# Binder variants against a cyanobacterial chromosome segregation ATPase

The target is a chromosome segregation ATPase from Cyanophyceae.

Target sequence: MVQYTLAQSPEIILTVSGKDSAKAREKAMDQLMELMDAGKLPTELEEGFGPQQLIEIKEPATDTTSGEDAITQAVQILSNLATLKLKVQESRNEALEIRKAVDVLFSDNSVTEEEITRLKEGFKVLKNFAQANLRFQEARTKAEQAREVLDQALKSPDK

Starting binder sequence: SISKEMARKKAEIMSLFKKILEKFPNASSKLSEAVIESIDRLEDSQDLEIADEIISVLEKYLQ

In silico complex, binder last:
Amino acid sequence: MVQYTLAQSPEIILTVSGKDSAKAREKAMDQLMELMDAGKLPTELEEGFGPQQLIEIKEPATDTTSGEDAITQAVQILSNLATLKLKVQESRNEALEIRKAVDVLFSDNSVTEEEITRLKEGFKVLKNFAQANLRFQEARTKAEQAREVLDQALKSPDK
Amino acid sequence: SISKEMARKKAEIMSLFKKILEKFPNASSKLSEAVIESIDRLEDSQDLEIADEIISVLEKYLQ
């Protein structure tokens, strides 16, 4: 893992997987933008603020991960991915039932109060499905990064 | 059928893990815990694609 801060708000700490890289900085910028959108930043970012302005909080670490640590991380990430994929599948089935109910609302009949209530609850189900998909995509990205780290760690023949 | 195929893949994961312990007797307990956790997660999910990815990861360690 790598952590970043910013000079204008050093109390903000952004934690992302991997080591300091352009990809890690882009992910940290995504987290920072989410904080800004939620109104959790104490000040507006300066115009032109970008990934290069993030300050890495360095611990004594090497640029290479050992092969054993890389394999352990990859297995852990893939295990979590399996769980998230199952949650997406379960949420999808619920969302499809709500979609069917929404389709009935566009039939020739007028809308009832019961149908409005069902629609309100149905949007909660659809939101949960969208969130499960987002978390799965984030985990898939982590799995791709873990594979890259593993491939690099294993190019050196060490035991 | 999927359950039978998953059982085969879990057995292969355990076989690869045993080979890793024979080849690298100092393998960390963290790897052992991760492999055991993966078996539990695969049983719940029945995800054959991710099982194959885990097999591939362990095979790379043995290379």
């Amino acid at each position: 893992m790598v952590q970043y801060t910013l000079a204008q708000s050093p109390e903000i700490i952004l934690t992302v997987s991997g080591k300091d890289s352009a990809k890690a900085r882009e992910k940290a910028m995504d987290q920072l933008m989410e904080l800004m959108d939620a109104g959790k930043l104490p000040t507006e970012l300066e115009e032109g603020f970008g990934p290069q302005q993030l300050i890495e909080i360095k611990e004594p670490a090497t640029d290479t991960t050992s092969g054993e640590d890389a394999i352990t991380q990859a297995v852990q990430i893939l295990s979590n991915l399996a769980t998230l994929k199952l949650k997406v599948q379960e949420s999808r089935n619920e969302a499809l039932e709500i979609r069917k109910a929404v389709d009935v609302l566009f039939s020739d009949n007028s809308v009832t109060e019961e149908e409005i209530t069902r629609l309100k609850e149905g949007f909660k189900v659809l939101k949960n499905f969208a969130q499960a998909n987002l978390r799965f995509q984030e985990a898939r990205t982590k799995a791709e990064q873990a594979r890259e780290v593993l491939d690099q760690a294993l190019k050196s023949p060490d035991k | 059928s999927i359950s039978k195929e998953m059982a085969r893949k879990k057995a292969e994961i355990m076989s690869l893990f045993k080979k890793i312990l024979e080849k690298f007797p100092n393998a960390s307990s963290k790897l052992s815990e991760a492999v055991i956790e993966s078996i539990d997660r695969l049983e719940d999910s029945q995800d054959l694609e991710i099982a194959d990815e885990i097999i591939s990861v362990l095979e790379k360690y043995l290379q």

All structures and changes in binding here come from computation, not experiment.

1. In the starting binder, the first reference, D47 forms a salt bridge with target K85, and K60 forms one with target D151. What follows from swapping D to W at position 47 and K to W at position 60? Prediction: The candidate ranks far lower and has no reliable pose. Losing the charge pairs is a likely cause, though the two swaps cannot be judged separately.

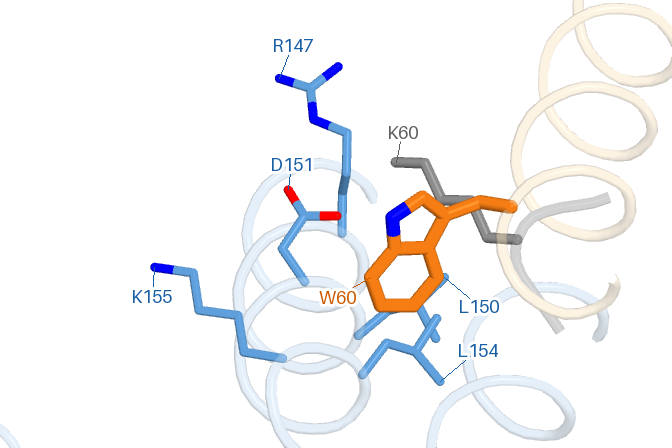
K to W at position 60 near target D151 and L154, with the old side chain gray, the new one orange and target residues blue. Only one of the repeated predictions is pictured each time, with dashes for its possible hydrogen bonds; a bond that most other predictions lack is treated as absent in the text.

2. Binder Y61, in helix 3, rests against target G67, E68 and I71. How does Y to K at position 61 fare? Prediction: The loss is large, and the binder's placement becomes uncertain. A flexible, charged lysine probably cannot replace the broad packing surface of the ring.

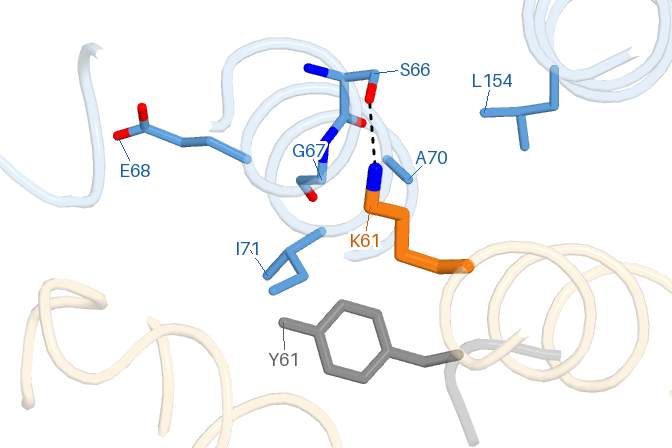
Y to K at position 61, with target G67, E68 and I71.

3. In binder helix 2, A34 sits against target V75. What is the effect of A to L at position 34? Prediction: This candidate scores far below the reference, with no dependable model of the complex. Both residues are nonpolar, so the likely problem is too little room for leucine.

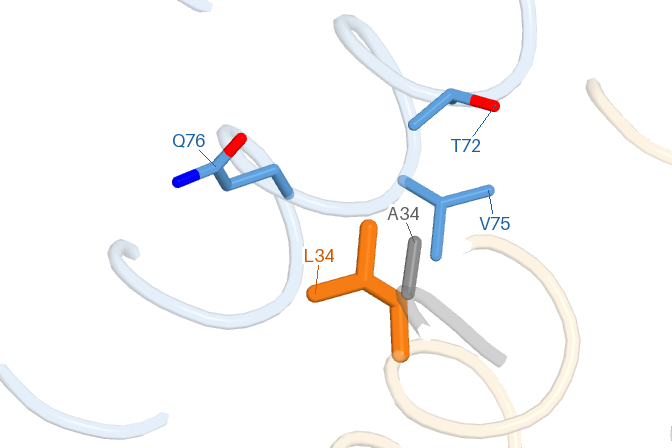
A to L at position 34, beside target T72, V75 and Q76.

4. Binder D44, in helix 2, grazes target L86, while binder S56, in helix 3, has no steady partner. What about D to K at position 44 with S to E at position 56? Prediction: The pair ranks higher and becomes the reference. K44 lies against target L86, and E56 forms a salt bridge with target R147. Lysine's long carbon chain and the new charge pair may each help, but neither is tested alone.

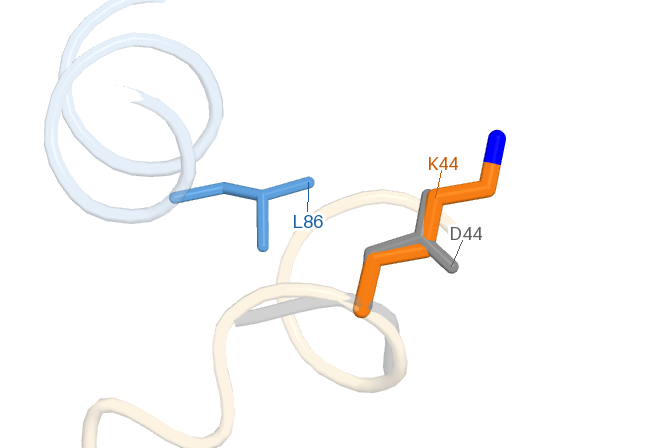
D to K at position 44, next to target L86.

5. Binder L31, in helix 2, makes a nonpolar contact with target I71. Where does L to Q at position 31 rank? Prediction: It ranks far lower, and no trustworthy pose emerges. A polar amide is presumably a poor partner for the hydrocarbon side chain of isoleucine.

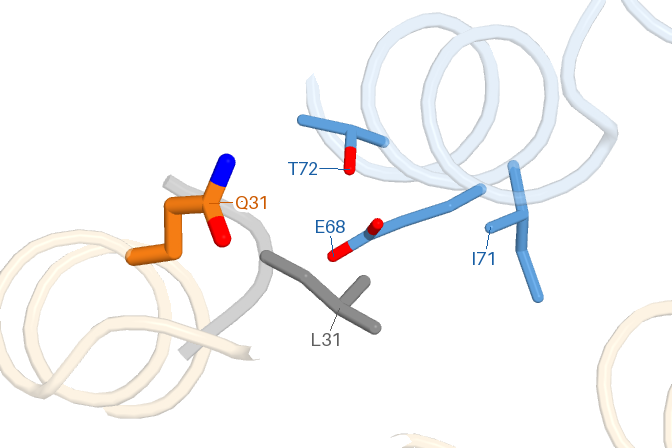
L to Q at position 31, with target E68, I71 and T72.

6. Binder S45, in helix 2, touches target K85 and makes a backbone hydrogen bond to target Q89. What does S to D at position 45 do? Prediction: The swap is predicted to be very harmful, leaving the pose unresolved. Despite the nearby lysine, the site may be too enclosed for a carboxylate, which is costly to remove from water.

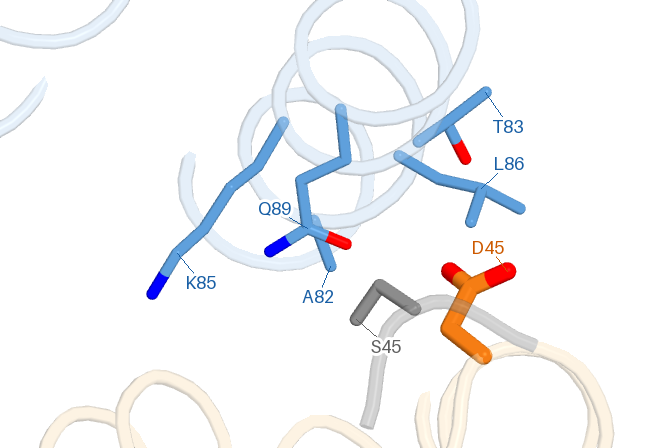
S to D at position 45, among target A82, K85, L86 and Q89.

7. Binder F24 lies in a loop and has no lasting contact with the target. How does F to Y at position 24 compare? Prediction: It scores about level with the reference, which is retained. Y24 only brushes target E68, so the added hydroxyl seems to contribute little.

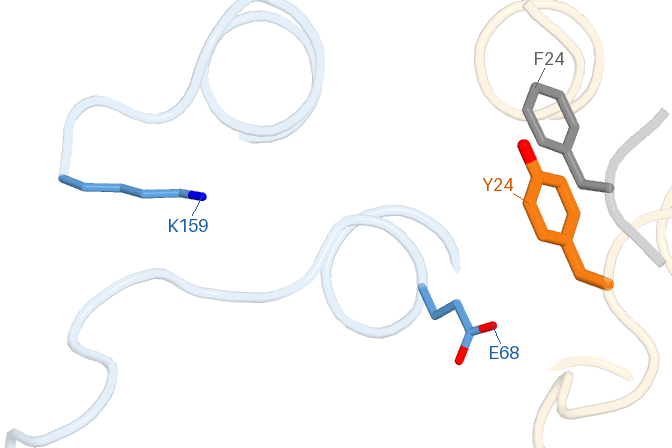
F to Y at position 24, with target E68 and K159.

8. In binder helix 2, K30 lightly touches target T72, while R41 lies against target S79 and T83, hydrogen bonding to T83 and the S79 backbone. What comes of K to T at position 30 plus R to E at position 41? Prediction: A large loss follows, with no convincing pose. Arginine has more contacts to lose, making its replacement the likelier cause, although that swap is not isolated.

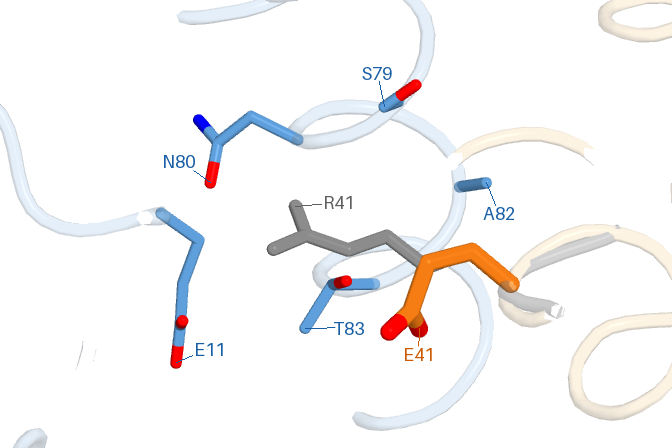
R to E at position 41, near target S79 and T83.

9. Binder K10, in helix 1, makes no steady target contact. Does K to R at position 10 change the ranking? Prediction: The swap is predicted to be harmless but brings no gain, so it is not kept. R10 also finds no partner, and conserving a charge outside the interface probably changes little.

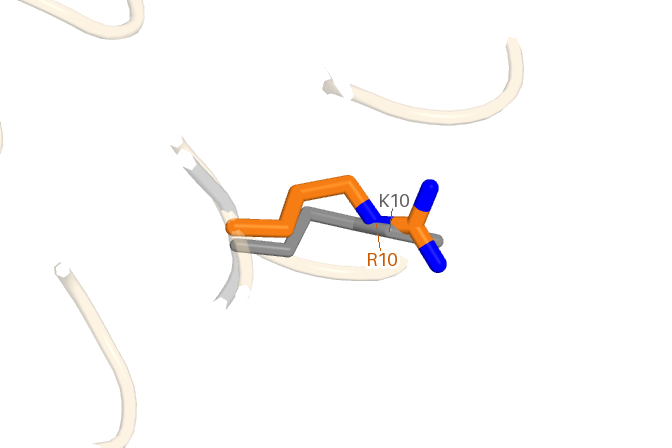
K to R at position 10, with no target residue near enough to draw.

10. In binder helix 3, E53 touches target L78 and pairs with target R140, while V57 nestles against target I71, A74 and L150. What happens with E to R at position 53 and V to I at position 57? Prediction: The candidate is far inferior by the score and cannot be placed reliably. R53 may repel target R140, and isoleucine may crowd a snug site; either could account for the loss.

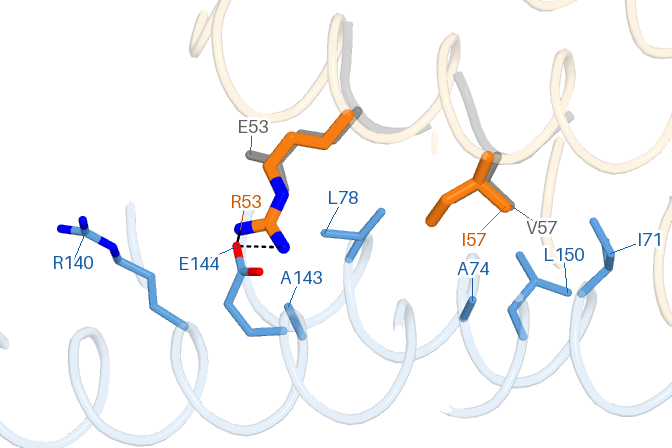
E to R at position 53 and V to I at position 57, with target I71, A74, L78, R140 and L150.

11. From its loop, binder D47 leans on target K85 and forms a salt bridge with it. How does D to Y at position 47 score? Prediction: It falls far below the reference, and its pose is uncertain. Tyrosine, like the tryptophan in candidate 1, is bulky and uncharged, which suggests that a small acidic residue suits this loop.

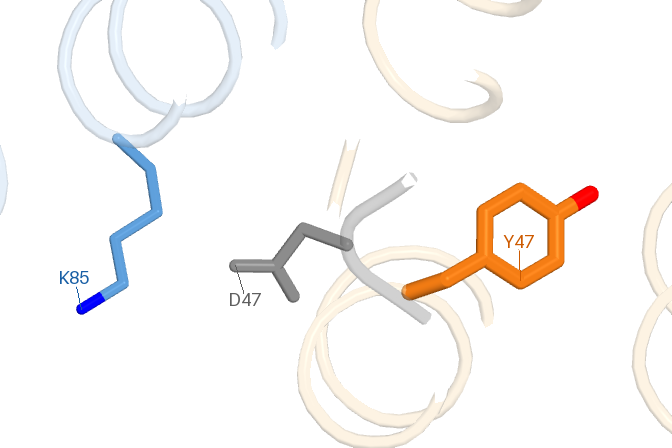
D to Y at position 47, beside target K85.

12. Binder S45 still touches target K85 and bonds through the backbone to target Q89. What is the effect of S to V at position 45? Prediction: The swap is predicted to be helpful, and this candidate becomes the reference. V45 fits against target A82, K85 and L86, though packing is lost between binder D47 and target K85 and between binder I50 and target L78. The contrast with aspartate suggests that this patch prefers a compact nonpolar side chain.

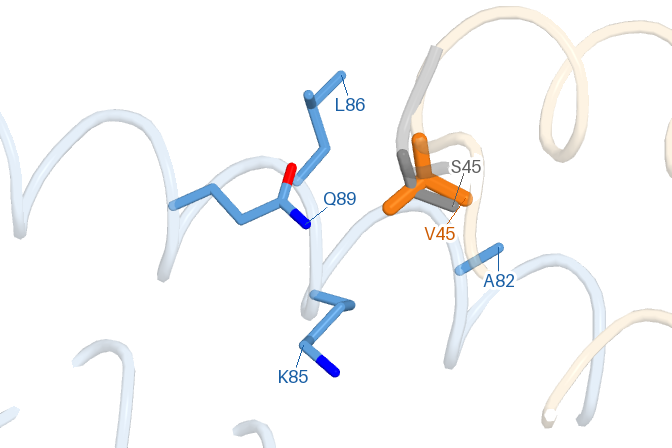
S to V at position 45, among target A82, K85, L86 and Q89.

13. Binder K44 contacts target L86, and binder V45 contacts target A82, K85 and L86. Where does K to E at position 44 with V to S at position 45 rank? Prediction: The pair ranks far lower. E44 only skims target L86, and S45 retains just target A82. Binder I50 regains target L78, while binder R41 stops packing against target T83. Undoing the valine gain probably explains part of the loss, and glutamate may add to it.

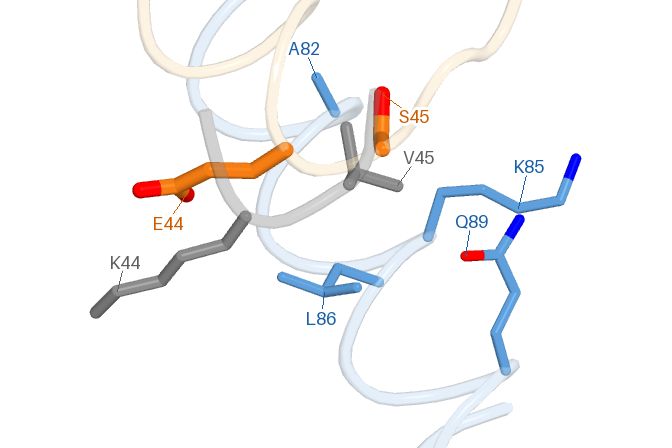
K to E at position 44 and V to S at position 45, with target A82, K85 and L86.

14. Binder A27, in a loop, has a faint contact with target E68, and binder I50, in helix 3, presses against target L81 and A82. What follows from A to G at position 27 and I to Y at position 50? Prediction: The loss is large, with no clear placement of the binder. Tyrosine may be too big for the nonpolar site, though glycine could also loosen the loop.

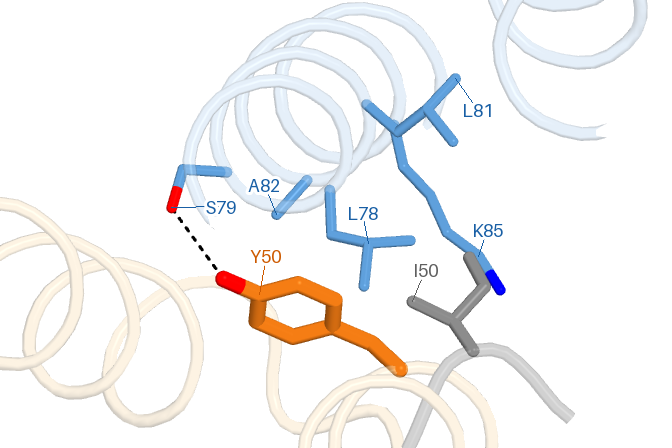
I to Y at position 50, near target L78, L81 and A82.

15. Binder F17, in helix 1, has no regular partner on the target. How does F to Y at position 17 fare? Prediction: The ranking is essentially unchanged, and the reference stays. Y17 makes no steady target contact either, and the binder apparently accommodates the similar ring.

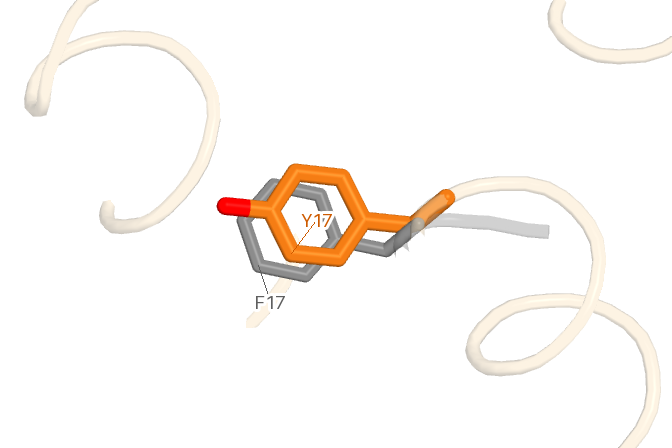
F to Y at position 17, with no target residue close enough to show.

16. Binder L31 meets target I71, and binder Y61 covers target G67, E68, I71 and L154. What about L to V at position 31 together with Y to Q at position 61? Prediction: This candidate scores far below the reference and yields no credible pose. Both swaps probably thin the packing around target I71, in line with candidates 2 and 5, but their shares are unknown.

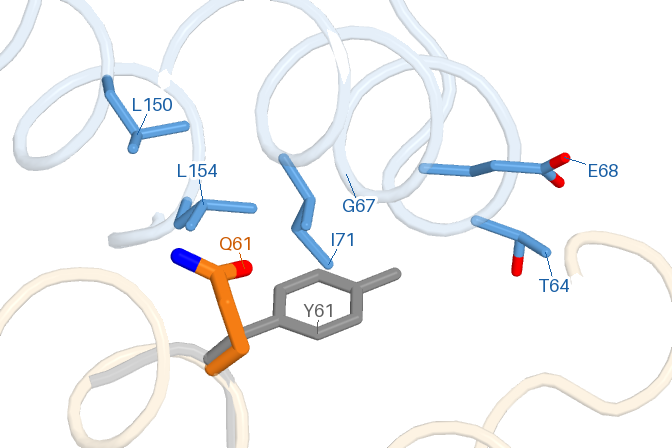
Y to Q at position 61, with target G67, E68, I71 and L154.

17. Binder K30 just reaches target T72, while binder R41 lies along target S79 and T83 and hydrogen bonds to the latter. What comes of K to Y at position 30 and R to S at position 41? Prediction: The pair is predicted to be very harmful, and the pose is unresolved. Serine probably lacks the reach to replace arginine, but as in candidate 8, the swap at position 30 may contribute.

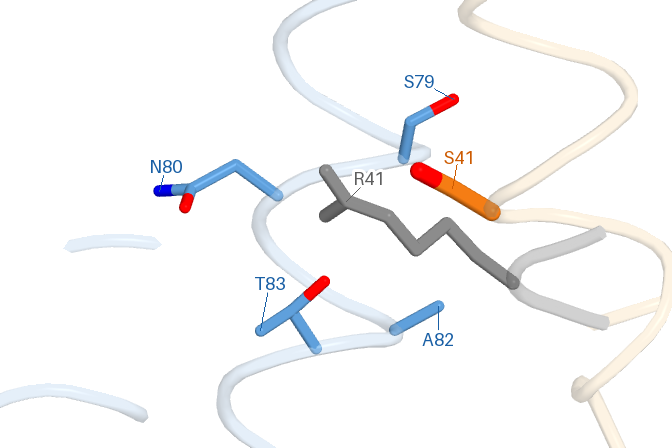
R to S at position 41, near target S79 and T83.

18. Binder A27 grazes target E68, and binder E49, in helix 3, has only a marginal contact with target R140. How does A to S at position 27 with E to V at position 49 compare? Prediction: The candidate is superior by the score and becomes the reference. S27 still only grazes target E68, V49 has no steady target contact, and binder R41 loses its packing against target T83. These contacts do not explain the gain, and neither swap can be credited alone.

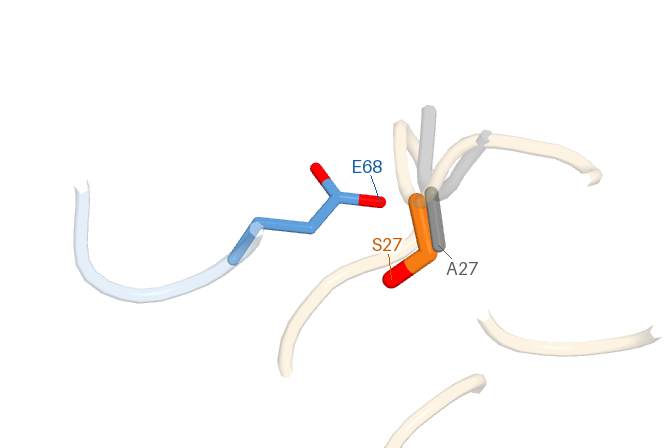
A to S at position 27, next to target E68.

Candidate 18 is the best overall and ranks far higher than the start. It carries A to S at position 27, D to K at position 44, S to V at position 45, E to V at position 49 and S to E at position 56.

Final binder sequence: SISKEMARKKAEIMSLFKKILEKFPNSSSKLSEAVIESIDRLEKVQDLVIADEIIEVLEKYLQ

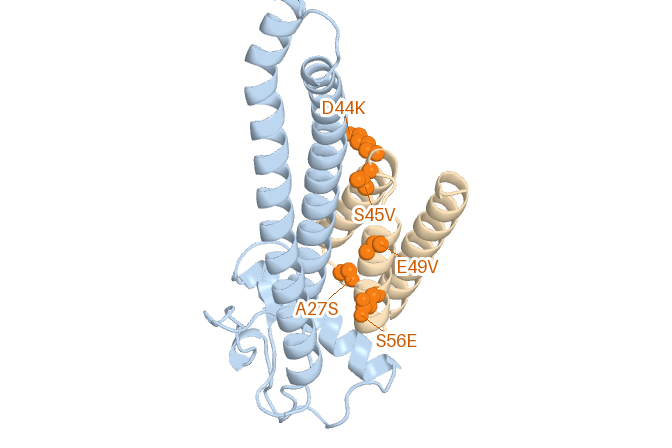
The final complex, with the target pale blue, the binder pale orange and side chains that differ from the start as orange spheres.

The predictions favor a binder whose helices 2 and 3 present a closely fitted nonpolar face. Single swaps support leucine at position 31 and an aromatic ring at 61 around target I71, a small residue at 34 against target V75, and valine at 45 against target A82, K85 and L86. Binder I50 and V57 extend this face over target L78, L81 and L150, though their evidence comes from paired swaps.

Around that face, the predictions favor complementary polar groups, most clearly aspartate at position 47 opposite target K85. Paired swaps and modelled contacts also point to glutamates at 53 and 56 for target R140 and R147, lysine at 60 for target D151, arginine at 41 for target S79 and T83, and lysine at 44 near target L86. Conservative swaps at binder positions 10, 17 and 24 make little difference. The changes to avoid are added bulk at close contacts, polar or charged groups in the nonpolar face, and removal or reversal of the charges that form salt bridges.